Student: The target is the CorA family divalent cation transporter from Campylobacter sputorum.

Target sequence: MQKEVKMKFSSTQYLYFDYYDMLSIVTSESSVNFIFIKSQIYTEEENFCTSVDKEFFILALKKYVNMYKEKSSKYTKFVENHEKIFLDNSHEIKFANKYHTKKYEITNFLRKFADFTEALELCFNEQSFLKKQLKPIINELKIYKDELKDNLARLDDIYAHIISLRNDRITKDIYILTLASTIFLPLNLVTGFFWYEYKWNVFQ

Starting nanobody, numbered sequentially: QVQLQESGGGLVQAGGSLRLSCAVSGITVSSAIMYWYRQAPGKQRELVAIIQGKDFEAYADSAKGRFTISRDNTKNTVYLQMDNLKPEDTAVYYCNAGRGDDRYWGQGTQVTVSS

This is the structural model for those sequences.
Amino acid sequence: MQKEVKMKFSSTQYLYFDYYDMLSIVTSESSVNFIFIKSQIYTEEENFCTSVDKEFFILALKKYVNMYKEKSSKYTKFVENHEKIFLDNSHEIKFANKYHTKKYEITNFLRKFADFTEALELCFNEQSFLKKQLKPIINELKIYKDELKDNLARLDDIYAHIISLRNDRITKDIYILTLASTIFLPLNLVTGFFWYEYKWNVFQ
Amino acid sequence: QVQLQESGGGLVQAGGSLRLSCAVSGITVSSAIMYWYRQAPGKQRELVAIIQGKDFEAYADSAKGRFTISRDNTKNTVYLQMDNLKPEDTAVYYCNAGRGDDRYWGQGTQVTVSS
């Protein structure tokens, strides 16, 4: 197969062309394209394609799976560490500041994870000679996808708890101010009334 | 003609290190997919490591964390650095180059890890 320029994509996807299919795997650091023609696998170079065997393809996929696993484990540890702090009755106001950034990071990672899983599922459906090797990989990815969703829910729970504690403190402060005002307002009226009575009697 | 010549094999104690070299002539290592395979006595040949293109490297589960594939484009040579060697790593190690539909093999170098 002759090509003049390697195709570049912004996301991992499975693509259908007239005479071949392509699995494009894109990370922040690299991209790789695999071309499938009648149960033969090629990897795309700048000016040509090179034939690769099934073992090469599976090894390459395992590299990307391990990258996703490692990053997912880091997010799990972040969530667990911050849950432990609250279970020990510790407050970290700094977590509230980090919540939105970390939620954005995990949500974006989950989206990329889902793109990768979906592309592999399409590859599984279209390339029957790979089904035995792809099935355990896809099942593993689904487990980590569910773990990431759980981590997002746990992160939201921690944040909701922090906000609830802040609201309780604000409510207590408002109550104290209301009590003080309730005492101070009658006192001001009484003081003003005595000053008015004094002024009136002296004037008189 | 394309020729691949492995070197650097030998006998080493468990926990030791070896660096294998694959000198390539007839093609450039940067324009090919370079592989290391190994074959232990009585076993099928297995893929150990791959290097392709700018930054693509991949390793078999048995080699990950212990072996490192690299290349020197100026010497047209591919290396396999093997650390923390185990008796299970005893095998003949083969260098392989793939370009297009063609595959080229070296003669192999023996690595023996004693306990």
């Amino acid at each position: 197969m002759q090509k003049e320029v390697k195709m570049k994509f912004s996301s991992t996807q499975y693509l259908y062309f007239d005479y071949y299919d392509m699995l494009s795997i894109v990370t922040s650091e690299s991209s790789v394209n695999f071309i499938f023609i009648k149960s033969q696998i090629y990897t795309e170079e700048e000016n040509f394609c090179t034939s690769v065997d099934k073992e090469f393809f599976i090894l390459a996929l395992k590299k990307y799976v391990n990258m996703y696993k490692e990053k997912s484990s880091k997010y799990t540890k972040f969530v667990e560490n911050h849950e432990k702090i609250f279970l020990d009755n510790s407050h970290e106001i700094k977590f509230a500041n980090k919540y939105h950034t970390k939620k954005y990071e995990i949500t974006n990672f989950l989206r990329k994870f889902a793109d990768f899983t979906e592309a592999l599922e399409l590859c599984f459906n279209e390339q029957s000679f790979l089904k035995k090797q792809l099935k355990p990989i896809i099942n593993e990815l689904k487990i980590y996808k569910d773990e990431l969703k759980d981590n997002l829910a746990r992160l939201d729970d921690i944040y909701a708890h922090i906000i609830s504690l802040r609201n309780d403190r604000i409510t207590k402060d408002i109550y104290i101010l209301t009590l003080a005002s309730t005492i101070f307002l009658p006192l001001n009226l009484v003081t003003g009334f005595f000053w008015y009575e004094y002024k009136w009697n002296v004037f008189q | 003609q394309v020729q691949l010549q492995e070197s650097g094999g030998g006998l080493v104690q468990a926990g030791g290190s070896l660096r294998l070299s694959c000198a390539v002539s007839g093609i450039t290592v940067s324009s090919a997919i370079m592989y290391w395979y190994r074959q232990a006595p009585g076993k099928q040949r297995e893929l150990v490591a791959i290097i392709q293109g700018k930054d693509f490297e991949a390793y078999a589960d048995s080699a990950k964390g212990r072996f490192t594939i690299s290349r020197d484009n100026t010497k047209n040579t591919v290396y396999l650095q093997m650390d923390n060697l185990k008796p299970e790593d005893t095998a003949v190690y083969y260098c392989n180059a793939g370009r297009g539909d063609d595959r080229y093999w070296g003669q192999g170098t023996q690595v023996t890890v004693s306990s």

Tutor: Every structure and outcome here is a model's prediction, not a measurement.

Student: Before I put G100T, in CDR3, on the order sheet, does it hurt binding?

Tutor: Yes, predicted binding suffers. Neither the parent, here the starting design, nor the variant has a reliable pose, so contacts can't explain why.

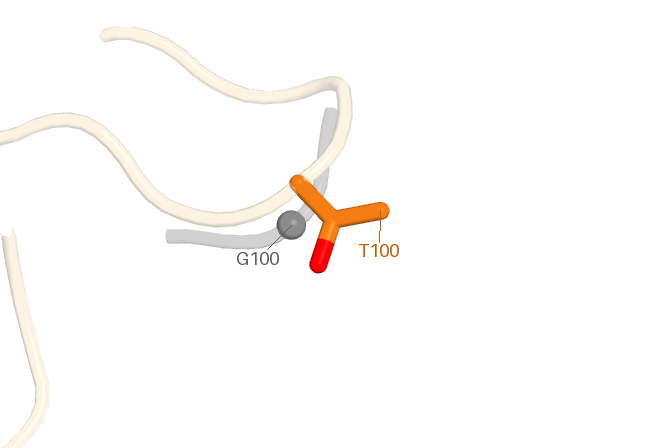
G100T, with the old binder laid onto the new pose and no target residue near enough to draw; close-ups show old side chains gray, new ones orange and target residues blue. Here and below, any dashes link polar atoms that lie close in one sampled model; the description keeps to bonds found in a majority of the models.

Student: I'm tempted to drop D101L, next door. Would I miss a better binder?

Tutor: No, predicted binding declines. A charge gives way to a greasy side chain, but with both poses uncertain, the cause is unclear.

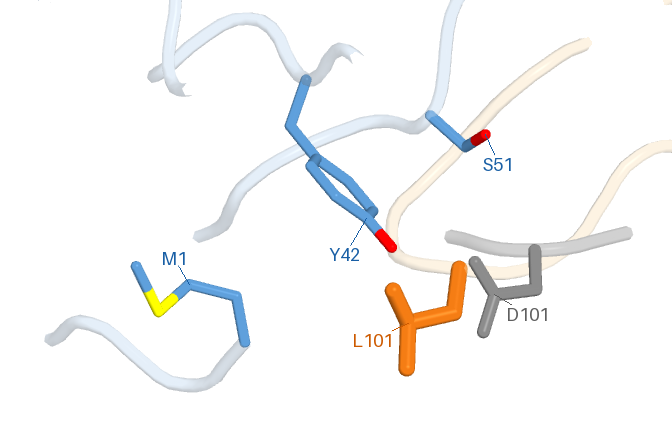
D101L with target M1, Y42 and S51.

Student: Does D55Q, in CDR2, compromise binding relative to the parent?

Tutor: No, it is predicted to roughly match it. Removing this charge still leaves no trustworthy pose, so the parent stays.

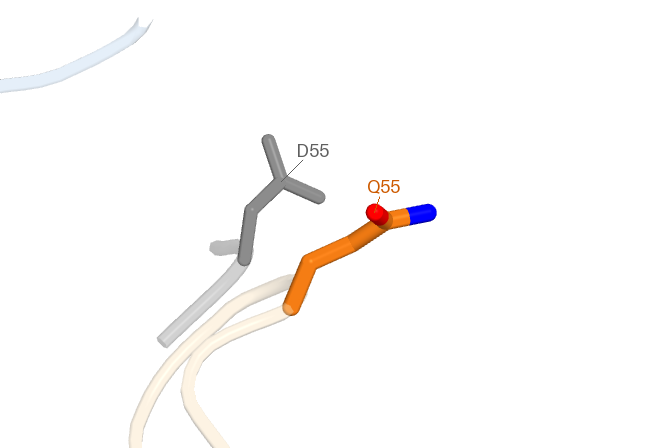
D55Q, with no target residue near enough to draw.

Student: Does I50Y, in CDR2, retain, exceed or fall short of the parent's binding?

Tutor: It exceeds it in the prediction, and a credible pose appears. The tyrosine packs against target F56 and L59 and hydrogen-bonds to the backbone of target F56 and A60. Its broad ring probably suits this hydrophobic stretch of helix. I50Y joins the parent.

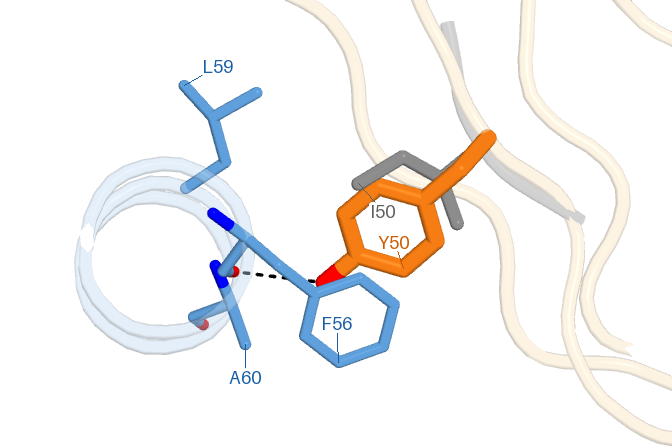
I50Y with target F56, L59 and A60.

Student: Would ordering R99F, in CDR3, cost me binding?

Tutor: Yes, modelled binding weakens. The arginine rests against target F48, whereas phenylalanine only grazes target T50. Arginine's long, flexible chain may reach that loop residue in a way a rigid ring cannot.

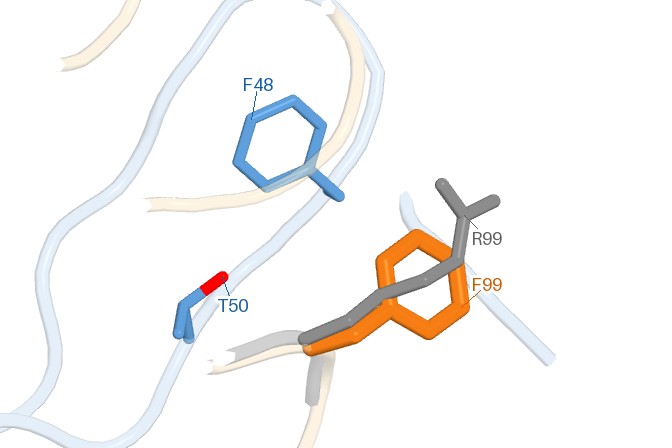
R99F with target F48 and T50.

Student: If I drop G98N, also in CDR3, do I miss a better binder?

Tutor: Yes, keep it; it is predicted to bind better. Glycine only brushes target T50, while asparagine lightly touches target T50, S51 and V52. Binder Q52 also gains a hydrogen bond to target E45. The direct contacts are slim, so the edit may work by settling the loop. It carries forward.

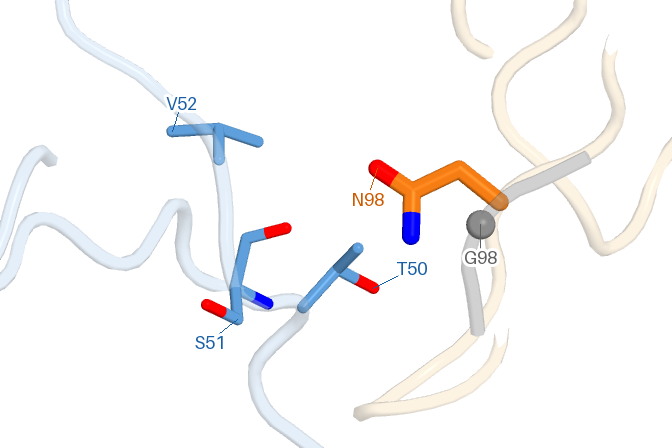
G98N with target T50, S51 and V52.

Student: Does Q52W, in CDR2, compromise binding?

Tutor: No, it's a predicted improvement. Glutamine hydrogen-bonds to target T43 and E45. Tryptophan keeps a bond to E45 and packs against target V32, F34, T43 and F56. It likely helps by covering this largely hydrophobic patch while still offering a hydrogen-bond donor. The parent now carries I50Y+G98N+Q52W.

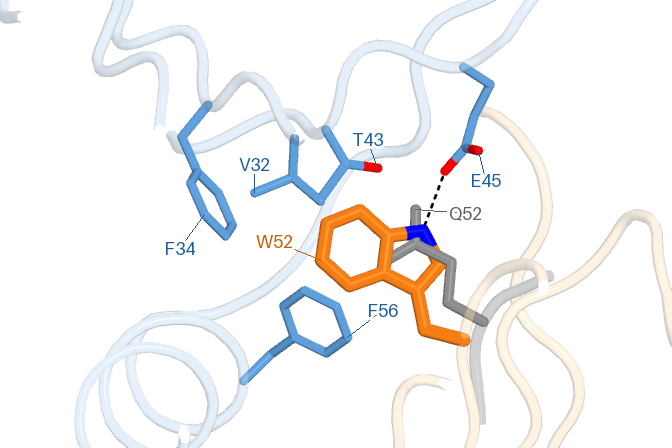
Q52W with target V32, F34, T43, E45 and F56.

Student: Does Y50F retain, exceed or fall short of that parent's binding?

Tutor: It retains it, by the prediction. The backbone hydrogen bonds vanish with the hydroxyl, but the ring packs against target F56, L59 and A60. Elsewhere, the backbone of binder L47 gains a hydrogen bond to target E55, and binder R103 forms a salt bridge with target D53. The hydroxyl seems dispensable, though those gains may offset its loss. Tyrosine stays.

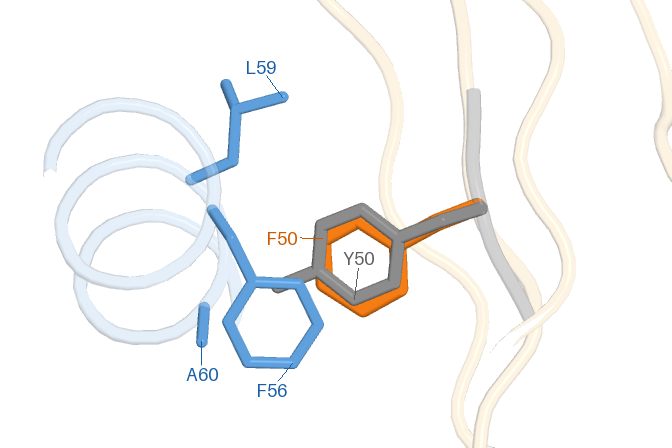
Y50F with target F56, L59 and A60.

Student: Before I order G100D, does it hurt binding?

Tutor: Yes, computed binding suffers. The glycine's backbone hydrogen-bonds to target T50 and to the backbone of target S51. Aspartate trades both for a bond to target Q2, and binder R99 loses its packing on target F48. New contacts from binder W52, F56 and K64, to target E45, V32 and N66 respectively, don't compensate. Since threonine also fared worse, I infer that having no side chain lets the loop lie close against this strand.

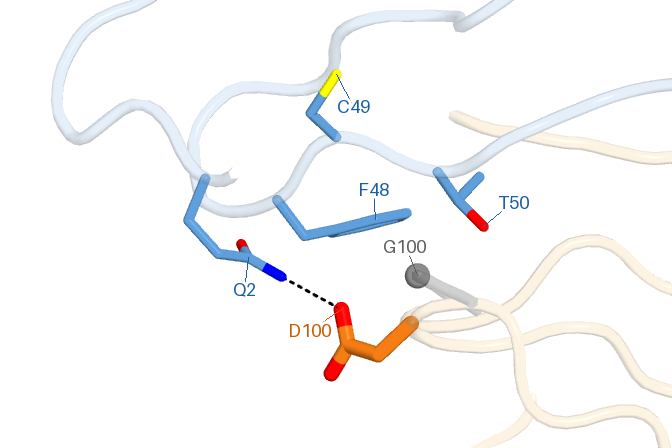
G100D with target Q2, F48, C49 and T50.

Student: Would leaving D101E off the panel mean missing a better binder?

Tutor: No, it is expected to bind about the same. Either acid only skims target Y42 and S51, so the extra length apparently adds little. Aspartate stays.

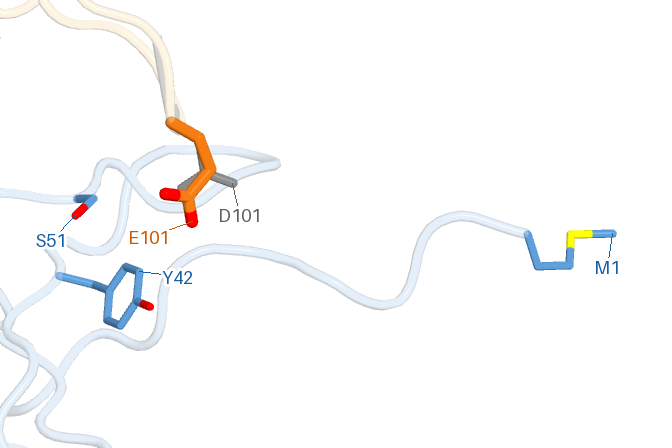
D101E with target M1, Y42 and S51.

Student: Does E57I, in CDR2, compromise binding?

Tutor: No, it matches the parent in the model. Both residues hydrogen-bond to target K63 through their own backbone, which probably explains why such different side chains serve equally. The parent is unchanged.

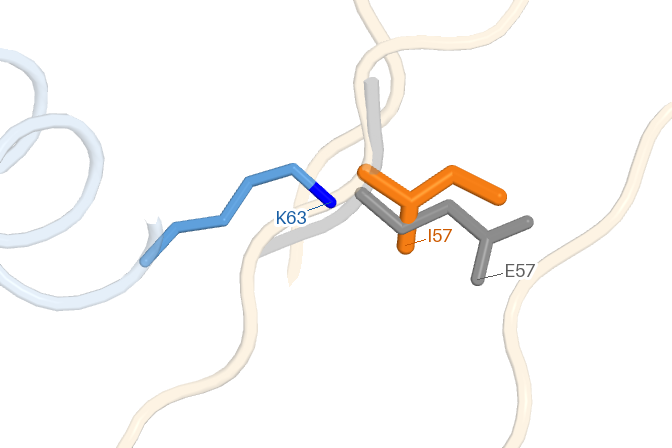
E57I with target K63.

Student: Where does I33F, in CDR1, stand against the parent?

Tutor: It falls far short in predicted binding. Isoleucine packs against target T50 and F56; with phenylalanine, the model no longer finds a dependable pose. The ring may be too bulky for that space.

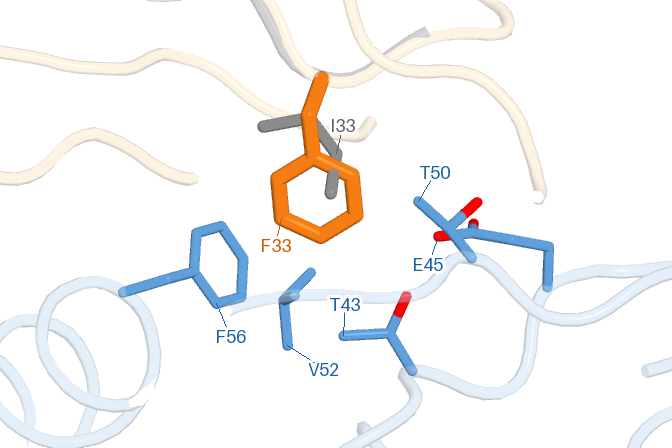
I33F, laid onto the parent's pose, with target T43, E45, T50, V52 and F56.

Student: If Y59F, in CDR2, goes on the order sheet, does binding suffer?

Tutor: No, it's essentially neutral in the prediction. Either ring makes only glancing contact with target L59, so the hydroxyl seems to contribute little. The parent keeps tyrosine.

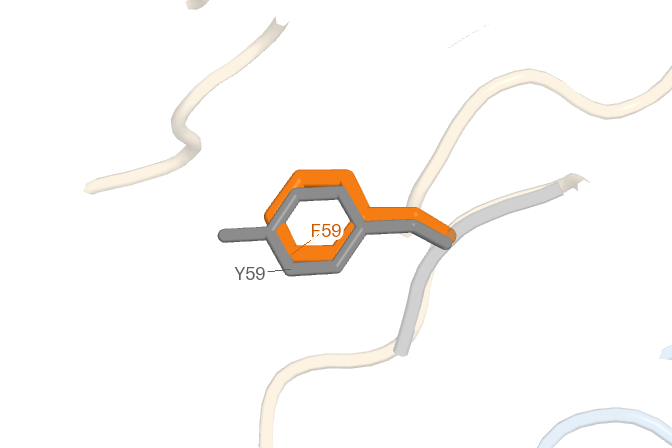
Y59F, with no target residue near enough to draw.

Student: I'm tempted to drop Y50M. Would I miss a better binder?

Tutor: No, drop it; predicted binding declines sharply. Methionine loses tyrosine's backbone hydrogen bonds but packs against target F56, L59 and A60, and binder R103 gains the salt bridge with target D53. Phenylalanine does all that too, so these contacts don't explain the gap. With tyrosine and phenylalanine ahead of isoleucine and methionine, I infer that a flat, rigid aromatic ring matters here.

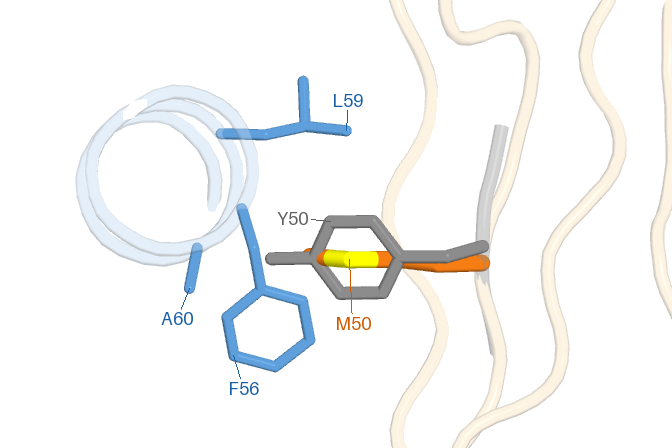
Y50M with target F56, L59 and A60.

Student: Does I33E compromise binding relative to the parent?

Tutor: Yes, severely, according to the model. Isoleucine's packing against target T50 and F56 gives way to an uncertain pose. Burying a charge there would probably be costly. Together with the phenylalanine result, this suggests the site is selective about both size and polarity.

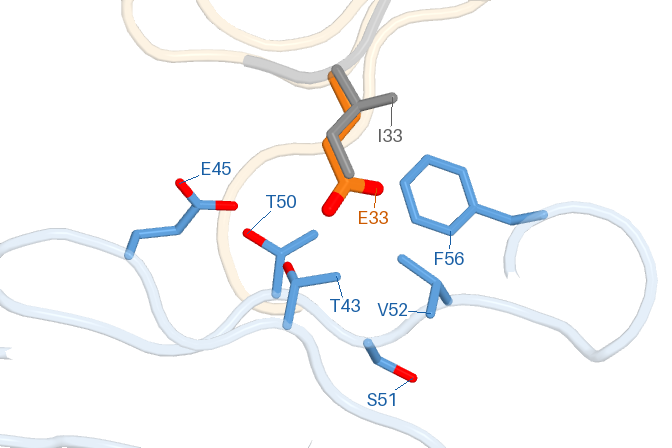
I33E, laid onto the parent's pose, with target T43, E45, T50, S51, V52 and F56.

Student: Which design comes out best overall?

Tutor: The one carrying I50Y+G98N+Q52W. It is predicted to bind far better than the start, with a confidently modelled interface.

Final sequence: QVQLQESGGGLVQAGGSLRLSCAVSGITVSSAIMYWYRQAPGKQRELVAYIWGKDFEAYADSAKGRFTISRDNTKNTVYLQMDNLKPEDTAVYYCNANRGDDRYWGQGTQVTVSS

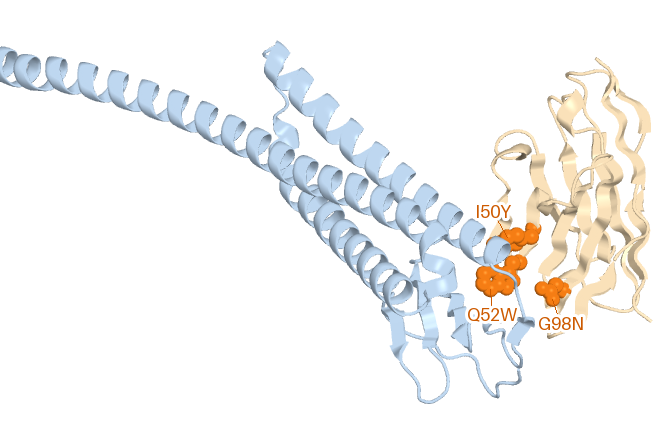
The whole final complex, with the target pale blue, the binder pale orange and side chains that differ from the start as orange spheres.

Student: What does this target want from a binder?

Tutor: The predictions favor a hydrophobic cluster around target F56, formed by binder I33, Y35, Y50 and W52. That means a compact aliphatic side chain at binder position 33, an aromatic ring at 50, and tryptophan at 52 to reach target V32 and F34 while bonding to E45.

Along the target helix, binder L47 packs on E55 and L59, binder A58 on L59, and binder F56 on A60, K63 and Y64, while binder D61 forms a salt bridge with K62. These positions, like binder Y35, are untested by edits.

In CDR3, the predictions favor asparagine at 98, which in the final model hydrogen-bonds to the backbone of target S51, arginine at 99 against target F48, and glycine at 100 for backbone bonds to target T50 and S51.

Binder positions 55, 57 and 59 tolerate the edits tried, and 101 accepts either acid. The predictions argue against bulk or an acid at 33, non-aromatic residues at 50, phenylalanine at 99, a side chain at 100 and, on weaker evidence, leucine at 101.